Point mutations in a nanobody designed against an anti-sigma factor antagonist

The target was an anti-sigma factor antagonist from Armatimonadota, possibly a single domain of the full protein. The site was a largely helical surface combining nonpolar side chains with arginines.

Target sequence: MTLKTRKIDEVMIVGVPGPNLDISSSDAFKIAMAPILASDRKVVLDLGDVEFMDSSALGSFLTCLRQLNAAGGDMKLCRMRKTIRNLFELVRMHRVFEILDTADEAAASFR

Starting nanobody: DVQLQASGGGSVQAGGSLRLSCVASQNISSFTILGWYRQVPGSQRERVALIFYDFTLYAGSVEGRFTISRDNAKNSIYLQMNNLKPEDSAVYYCRADRKPEYWGQGTQVTVSS

Backbone model:
């Protein structure tokens, strides 16, 4: 899995490839995220291409957040599609992650 | 409505320990999110520790020193705080989030060097 990365100021913006992030791809996602989590403390996941997530994907996001928080950083989400937002609200995950409309807004929230 | 009563704050010297307690007026087993936050005057309230289902999160500044736990039989949430530092001085608030979110009244922790 290839993540599309760019920086806005000191914030690492990570484009997650879609359309599916599920049990078949969650290990590849964790492997691809590992170097980013080792080098960066301010991370934004751009979910604009993601149409489907399952519980393994949600668990992977929590693991990344835990690792960043332990290192004094944070992970925020942006460009979430309605179906993914509905899933997050169903399990109350929108109360754990900060979710913003655009990558620029998410990067600015770190200031 | 759910009411949360926080207690266990006080004054300690650096390196000391405190255990904060938060008692809910209702059964807490159904709450998705339970947590401890802290605030110093003039700053935003910051997340210190959080339980989300079986998953726990800690702020990096407290990682390895603080432990959040719950006791459903006592409708209680705890924060064990070890190796306290002056930077940990704040008002500590407990949180329970189950539509809507609920907050305790706060308990003051003061750590002197």

Residues were numbered sequentially along each chain, without an antibody numbering scheme. The site comprised the target's helical residues Leu62, Thr63, Leu65, Arg66, Asn69, Ala70, Val91, Met93, Arg95 and Val96, and its loop residues Gly72 and Arg92. Every mutation was made in the nanobody and compared with the template, the best design at that point. All structures and outcomes were computed, and none was confirmed by experiment.

(1) Asp97→Leu replaced a CDR3 residue that formed salt bridges with target Arg92 and Arg95. Compared with the template, it was predicted to reduce affinity. The variant could not be placed reliably on the target, probably because leucine cannot supply the negative charge that paired with these arginines.

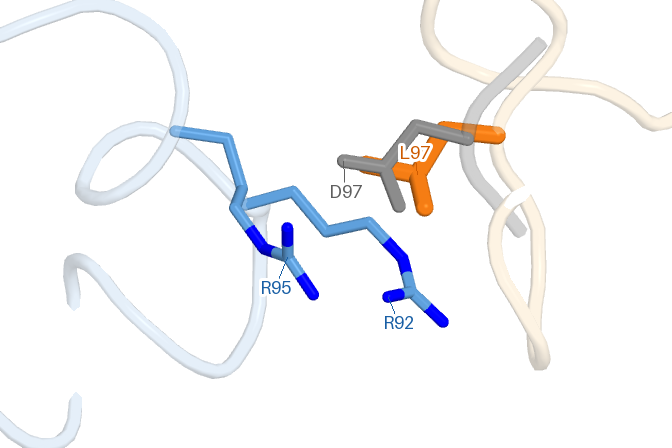
Asp97→Leu beside target Arg92 and Arg95, with the old side chain in gray, the new one in orange and target residues in blue. Dashes in these pictures mark polar contacts in a single prediction; the discussion ignores those that don't recur across predictions.

(2) Phe52→Leu altered a CDR2 residue that rested against target Leu62, Arg92, Met93 and Val96. Once it was made, the modelled interaction remained about as strong as before. Leucine retained only the contact with Leu62, suggesting that a smaller hydrophobic side chain could serve here. The template was kept.

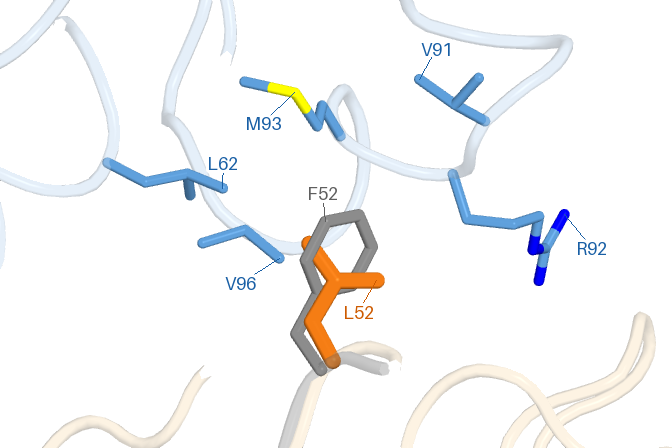
Phe52→Leu with target Leu62, Val91, Arg92, Met93 and Val96.

(3) Lys99→Ser shortened a CDR3 side chain that only grazed target Arg92. With this mutation, the nanobody was expected to bind more strongly. Serine formed a hydrogen bond to Arg92, although the gain may have come mainly from removing a long, positively charged side chain next to an arginine. This variant became the template.

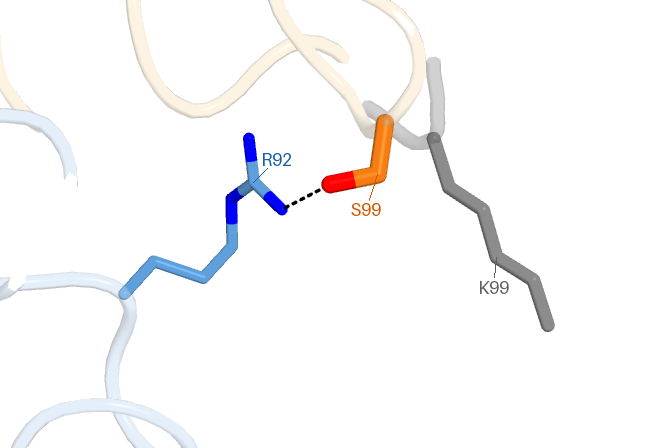
Lys99→Ser beside target Arg92.

(4) Leu57→Lys changed a CDR2 residue that lay against target Leu65 and Arg66. Predicted binding went down sharply, and no dependable binding geometry emerged. Lysine would bring a charge to a nonpolar contact, close to the like charge of Arg66, which may explain the loss.

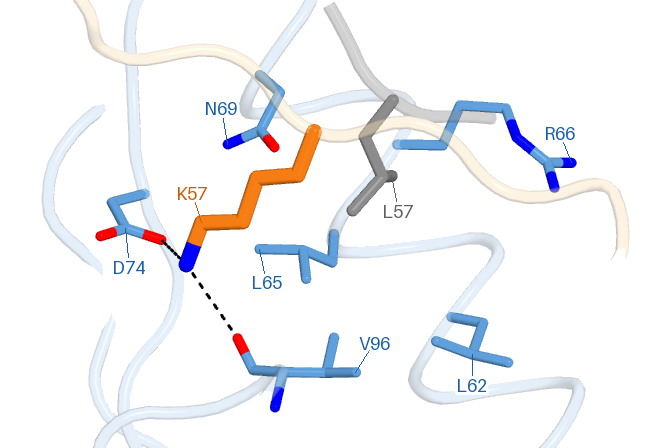
Leu57→Lys with target Leu62, Leu65, Arg66, Asn69, Asp74 and Val96.

(5) Leu57→Tyr put an aromatic ring in place of the same leucine, next to target Leu65 and Arg66. The variant was expected to bind far less tightly than the template. Its position on the target was also uncertain. Together with the lysine result, this suggested a space suited to a compact aliphatic side chain, so Leu57 stayed.

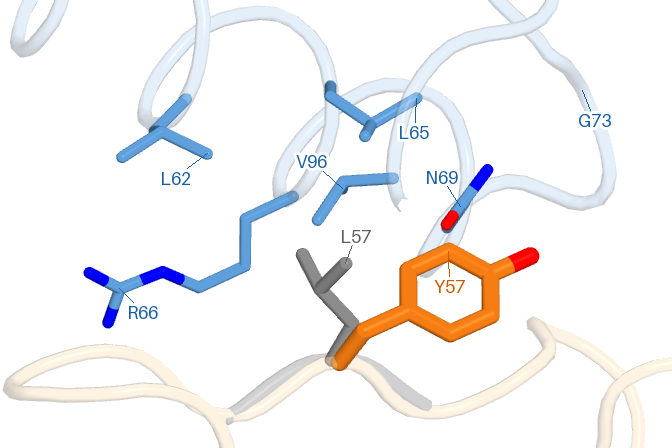
Leu57→Tyr overlaid on the template's pose, with target Leu62, Leu65, Arg66, Asn69, Gly73 and Val96.

(6) Tyr58→Leu replaced a CDR2 residue in marginal contact with target Asn69 and Ala70. It was predicted to reduce affinity. Leucine made the same faint contacts, while nanobody Leu50 lost its packing against target Val96. The contacts offered no clear explanation, though the tyrosine may have supported the nanobody's local structure.

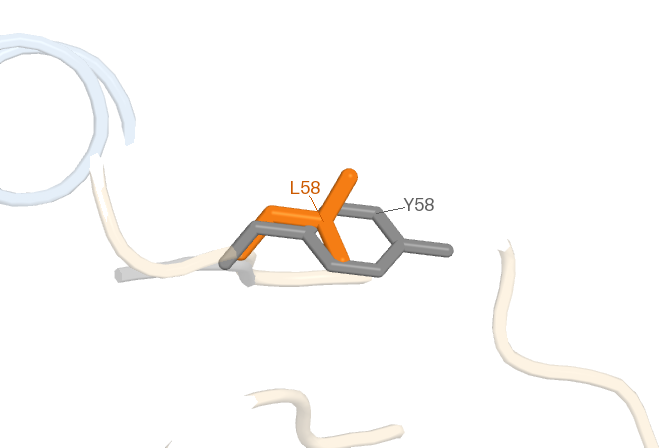
Tyr58→Leu, with no target residue close enough to be drawn.

(7) Tyr53→Met altered a CDR2 residue that just brushed target Val91. Once it was made, the computed interaction was severely undermined. Methionine made no consistent target contact. Elsewhere, nanobody Phe55 gained packing against target Thr63, but Leu50 lost target Val96 and Asp97 lost its salt bridge to target Arg92. Tyr53 may therefore have helped position the surrounding loops.

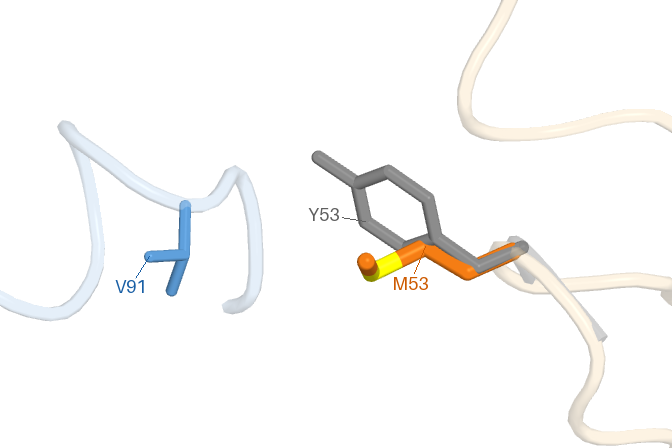
Tyr53→Met beside target Val91.

(8) Phe52→Tyr added a hydroxyl to the ring that contacted target Leu62, Arg92, Met93 and Val96. So modified, the nanobody was predicted to bind more strongly. Tyrosine no longer packed against Arg92, but kept the other contacts and made a hydrogen bond to the backbone of target Val91. Adding a polar anchor while preserving the hydrophobic packing probably accounted for the gain. This variant became the template, now carrying Phe52→Tyr/Lys99→Ser.

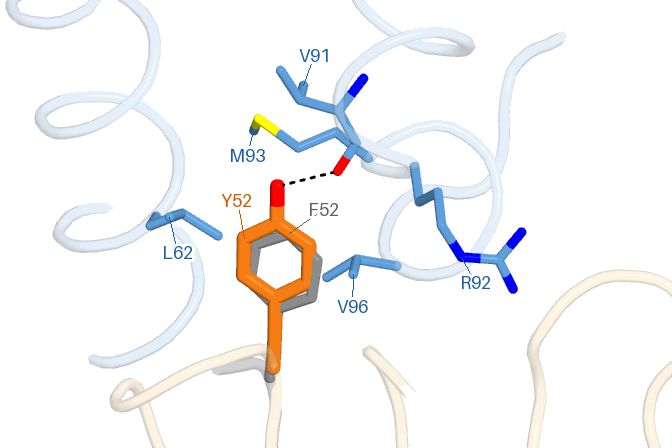
Phe52→Tyr with target Leu62, Val91, Arg92, Met93 and Val96.

(9) Arg98→Ser removed a positive charge from a CDR3 position that scarcely reached target Arg92. Predicted binding stayed about level, and the template was kept. Serine was equally peripheral. Unlike the lysine at position 99, this basic residue apparently carried little cost.

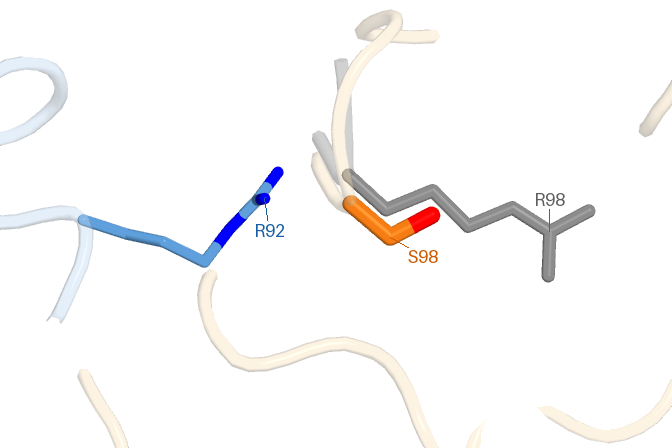
Arg98→Ser beside target Arg92.

(10) Leu50→Tyr enlarged a CDR2 side chain that sat against target Val96. The variant was expected to bind much less tightly than the template. It could not be docked with confidence, plausibly because the larger ring did not fit between the two proteins.

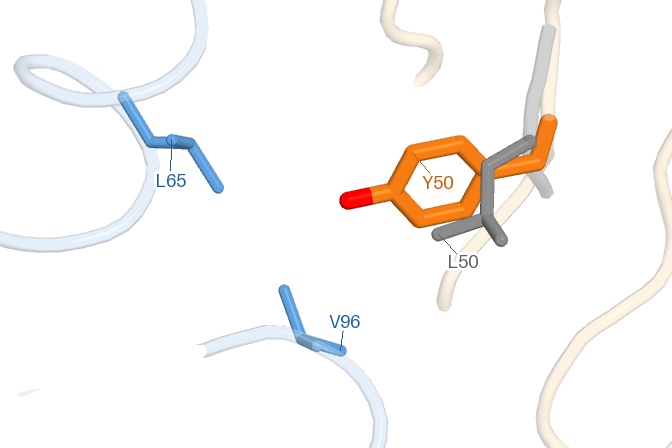
Leu50→Tyr with target Leu65 and Val96.

(11) Ser99→Gly removed the side chain of a residue that, in the current template, hydrogen-bonded to target Arg92 and Arg95. It was predicted to preserve affinity, and serine was retained. Glycine bonded to Arg95 through its backbone, nanobody Tyr52 gained contact with target Arg92, and Leu50 lost contact with target Val96. The serine hydroxyl thus seemed dispensable, consistent with the earlier gain arising from removal of lysine.

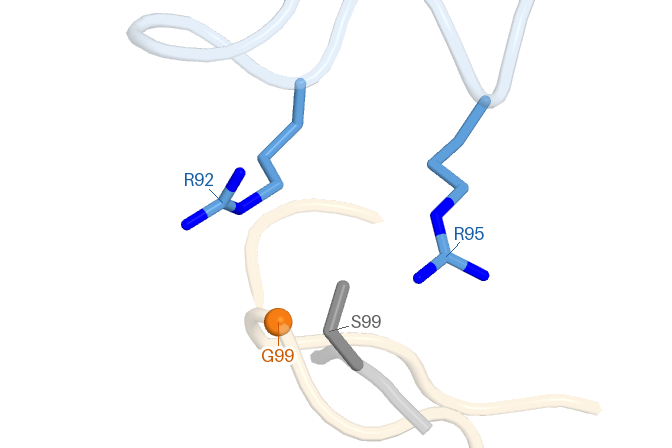
Ser99→Gly with target Arg92 and Arg95.

(12) Pro100→Gly changed a CDR3 residue with no persistent target contact. Once it was made, the modelled interaction was essentially preserved. Glycine likewise made no lasting contact, while nanobody Leu50 lost its packing on target Val96 and Ser99 its hydrogen bond to target Arg92. Neither contact appeared essential, and the template was unchanged.

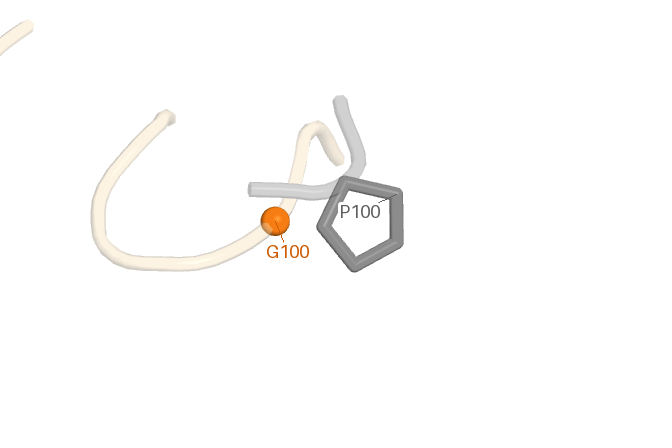
Pro100→Gly, with no target residue near enough to be shown.

(13) Thr56→Ile replaced a CDR2 residue whose backbone hydrogen-bonded to target Arg66. With this mutation, the nanobody was expected to bind about as strongly as the template, which was kept. Isoleucine only skimmed Arg66, implying that the hydrogen bond contributed little.

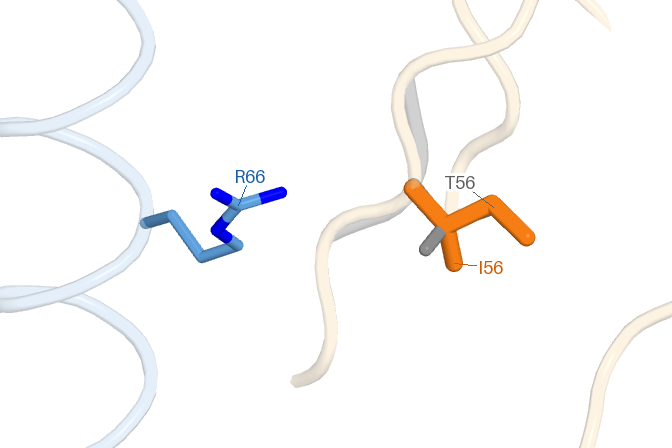
Thr56→Ile beside target Arg66.

(14) Phe55→His altered a CDR2 ring that packed against target Leu62 and Arg66. Predicted binding went down steeply. Histidine kept the contact with Leu62 but not with Arg66. Its smaller, more polar ring probably covered the leucine and the arginine's long side chain less effectively.

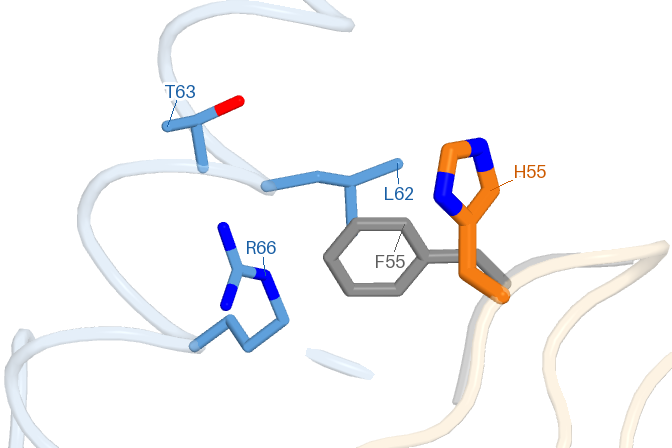
Phe55→His with target Leu62, Thr63 and Arg66.

(15) Tyr52→Gly removed the side chain that packed against target Leu62, Met93 and Val96 and bonded to the Val91 backbone. The variant was expected to bind far less tightly than the template, and yielded no trustworthy model of the complex. Since leucine had matched phenylalanine here, the likely cause was the complete loss of hydrophobic bulk.

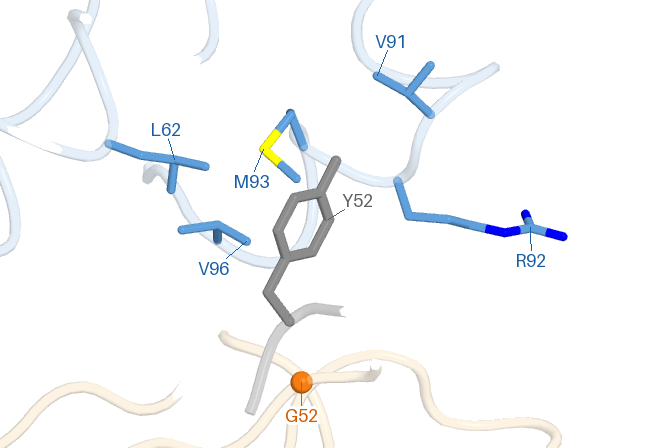
Tyr52→Gly with target Leu62, Val91, Arg92, Met93 and Val96.

(16) Asp97→Leu was made again, this time in the Phe52→Tyr/Lys99→Ser template. Here the aspartate formed salt bridges with target Arg92 and Arg95, bonded to Arg92 through its backbone and packed against Arg95. The mutation was predicted to reduce affinity greatly. Leucine kept only the packing against Arg95. Nanobody Ile33 and Leu50 also lost contact with target Val96, and Ser99 lost its bond to target Arg92, suggesting that the charge pairing held neighboring contacts in place.

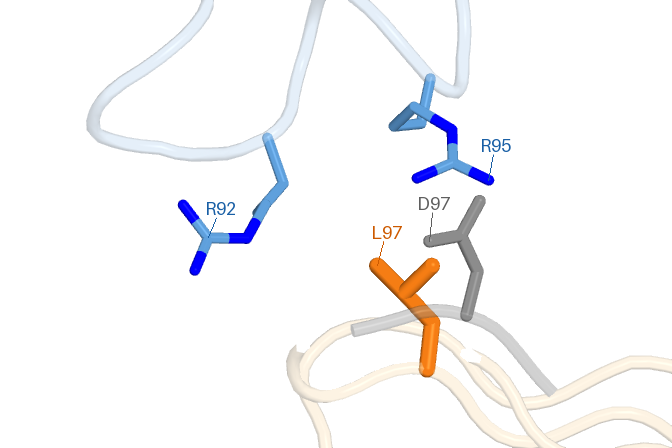
Asp97→Leu with target Arg92 and Arg95.

(17) Thr56→Tyr placed a large ring at the position whose backbone bonded to target Arg66. Once it was made, the computed interaction remained comparable to that of the template, which was kept. Like isoleucine, tyrosine made only glancing contact with Arg66, so the identity of this side chain seemed to matter little.

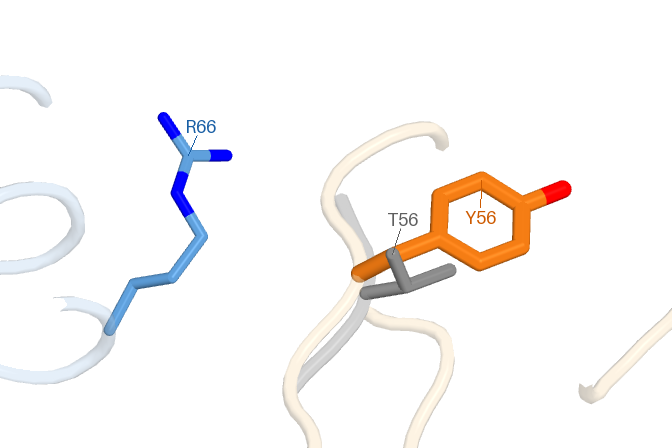
Thr56→Tyr beside target Arg66.

The best design overall was variant 8, carrying Phe52→Tyr/Lys99→Ser. It was predicted to bind far better than the starting nanobody, with a confidently modelled interface.

Final nanobody: DVQLQASGGGSVQAGGSLRLSCVASQNISSFTILGWYRQVPGSQRERVALIYYDFTLYAGSVEGRFTISRDNAKNSIYLQMNNLKPEDSAVYYCRADRSPEYWGQGTQVTVSS

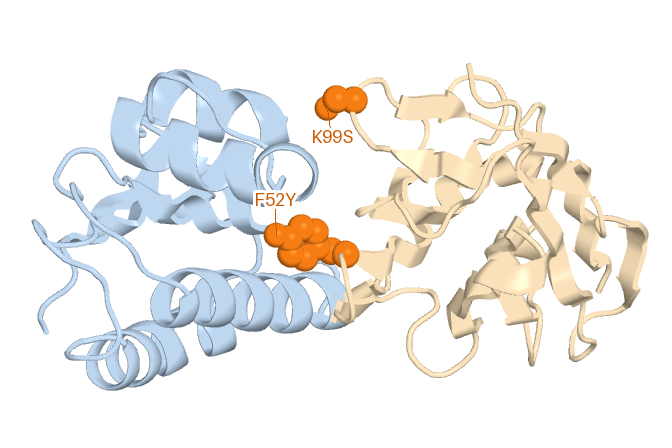
The final complex, with the target in pale blue, the nanobody in pale orange and the side chains that differ from the start as orange spheres.

The predictions favored a binder that covered the target's nonpolar patch with closely fitting CDR2 side chains. Nanobody position 52 needed hydrophobic bulk against target Leu62, Met93 and Val96, and did best with tyrosine, which also reached the Val91 backbone. Phenylalanine was preferred at position 55, against target Leu62 and Arg66, and leucine at positions 50 and 57, against target Val96 and Leu65 respectively. Facing target Arg92 and Arg95, the predictions favored aspartate at CDR3 position 97 and a small, uncharged residue at 99.

Positions 56, 98 and 100 tolerated the substitutions tried, whereas Tyr53 and Tyr58 were better retained despite their sparse contacts. The changes to avoid, by these predictions, were tyrosine at 50 or 57, lysine at 57 or 99, histidine at 55, glycine at 52 and loss of the negative charge at 97.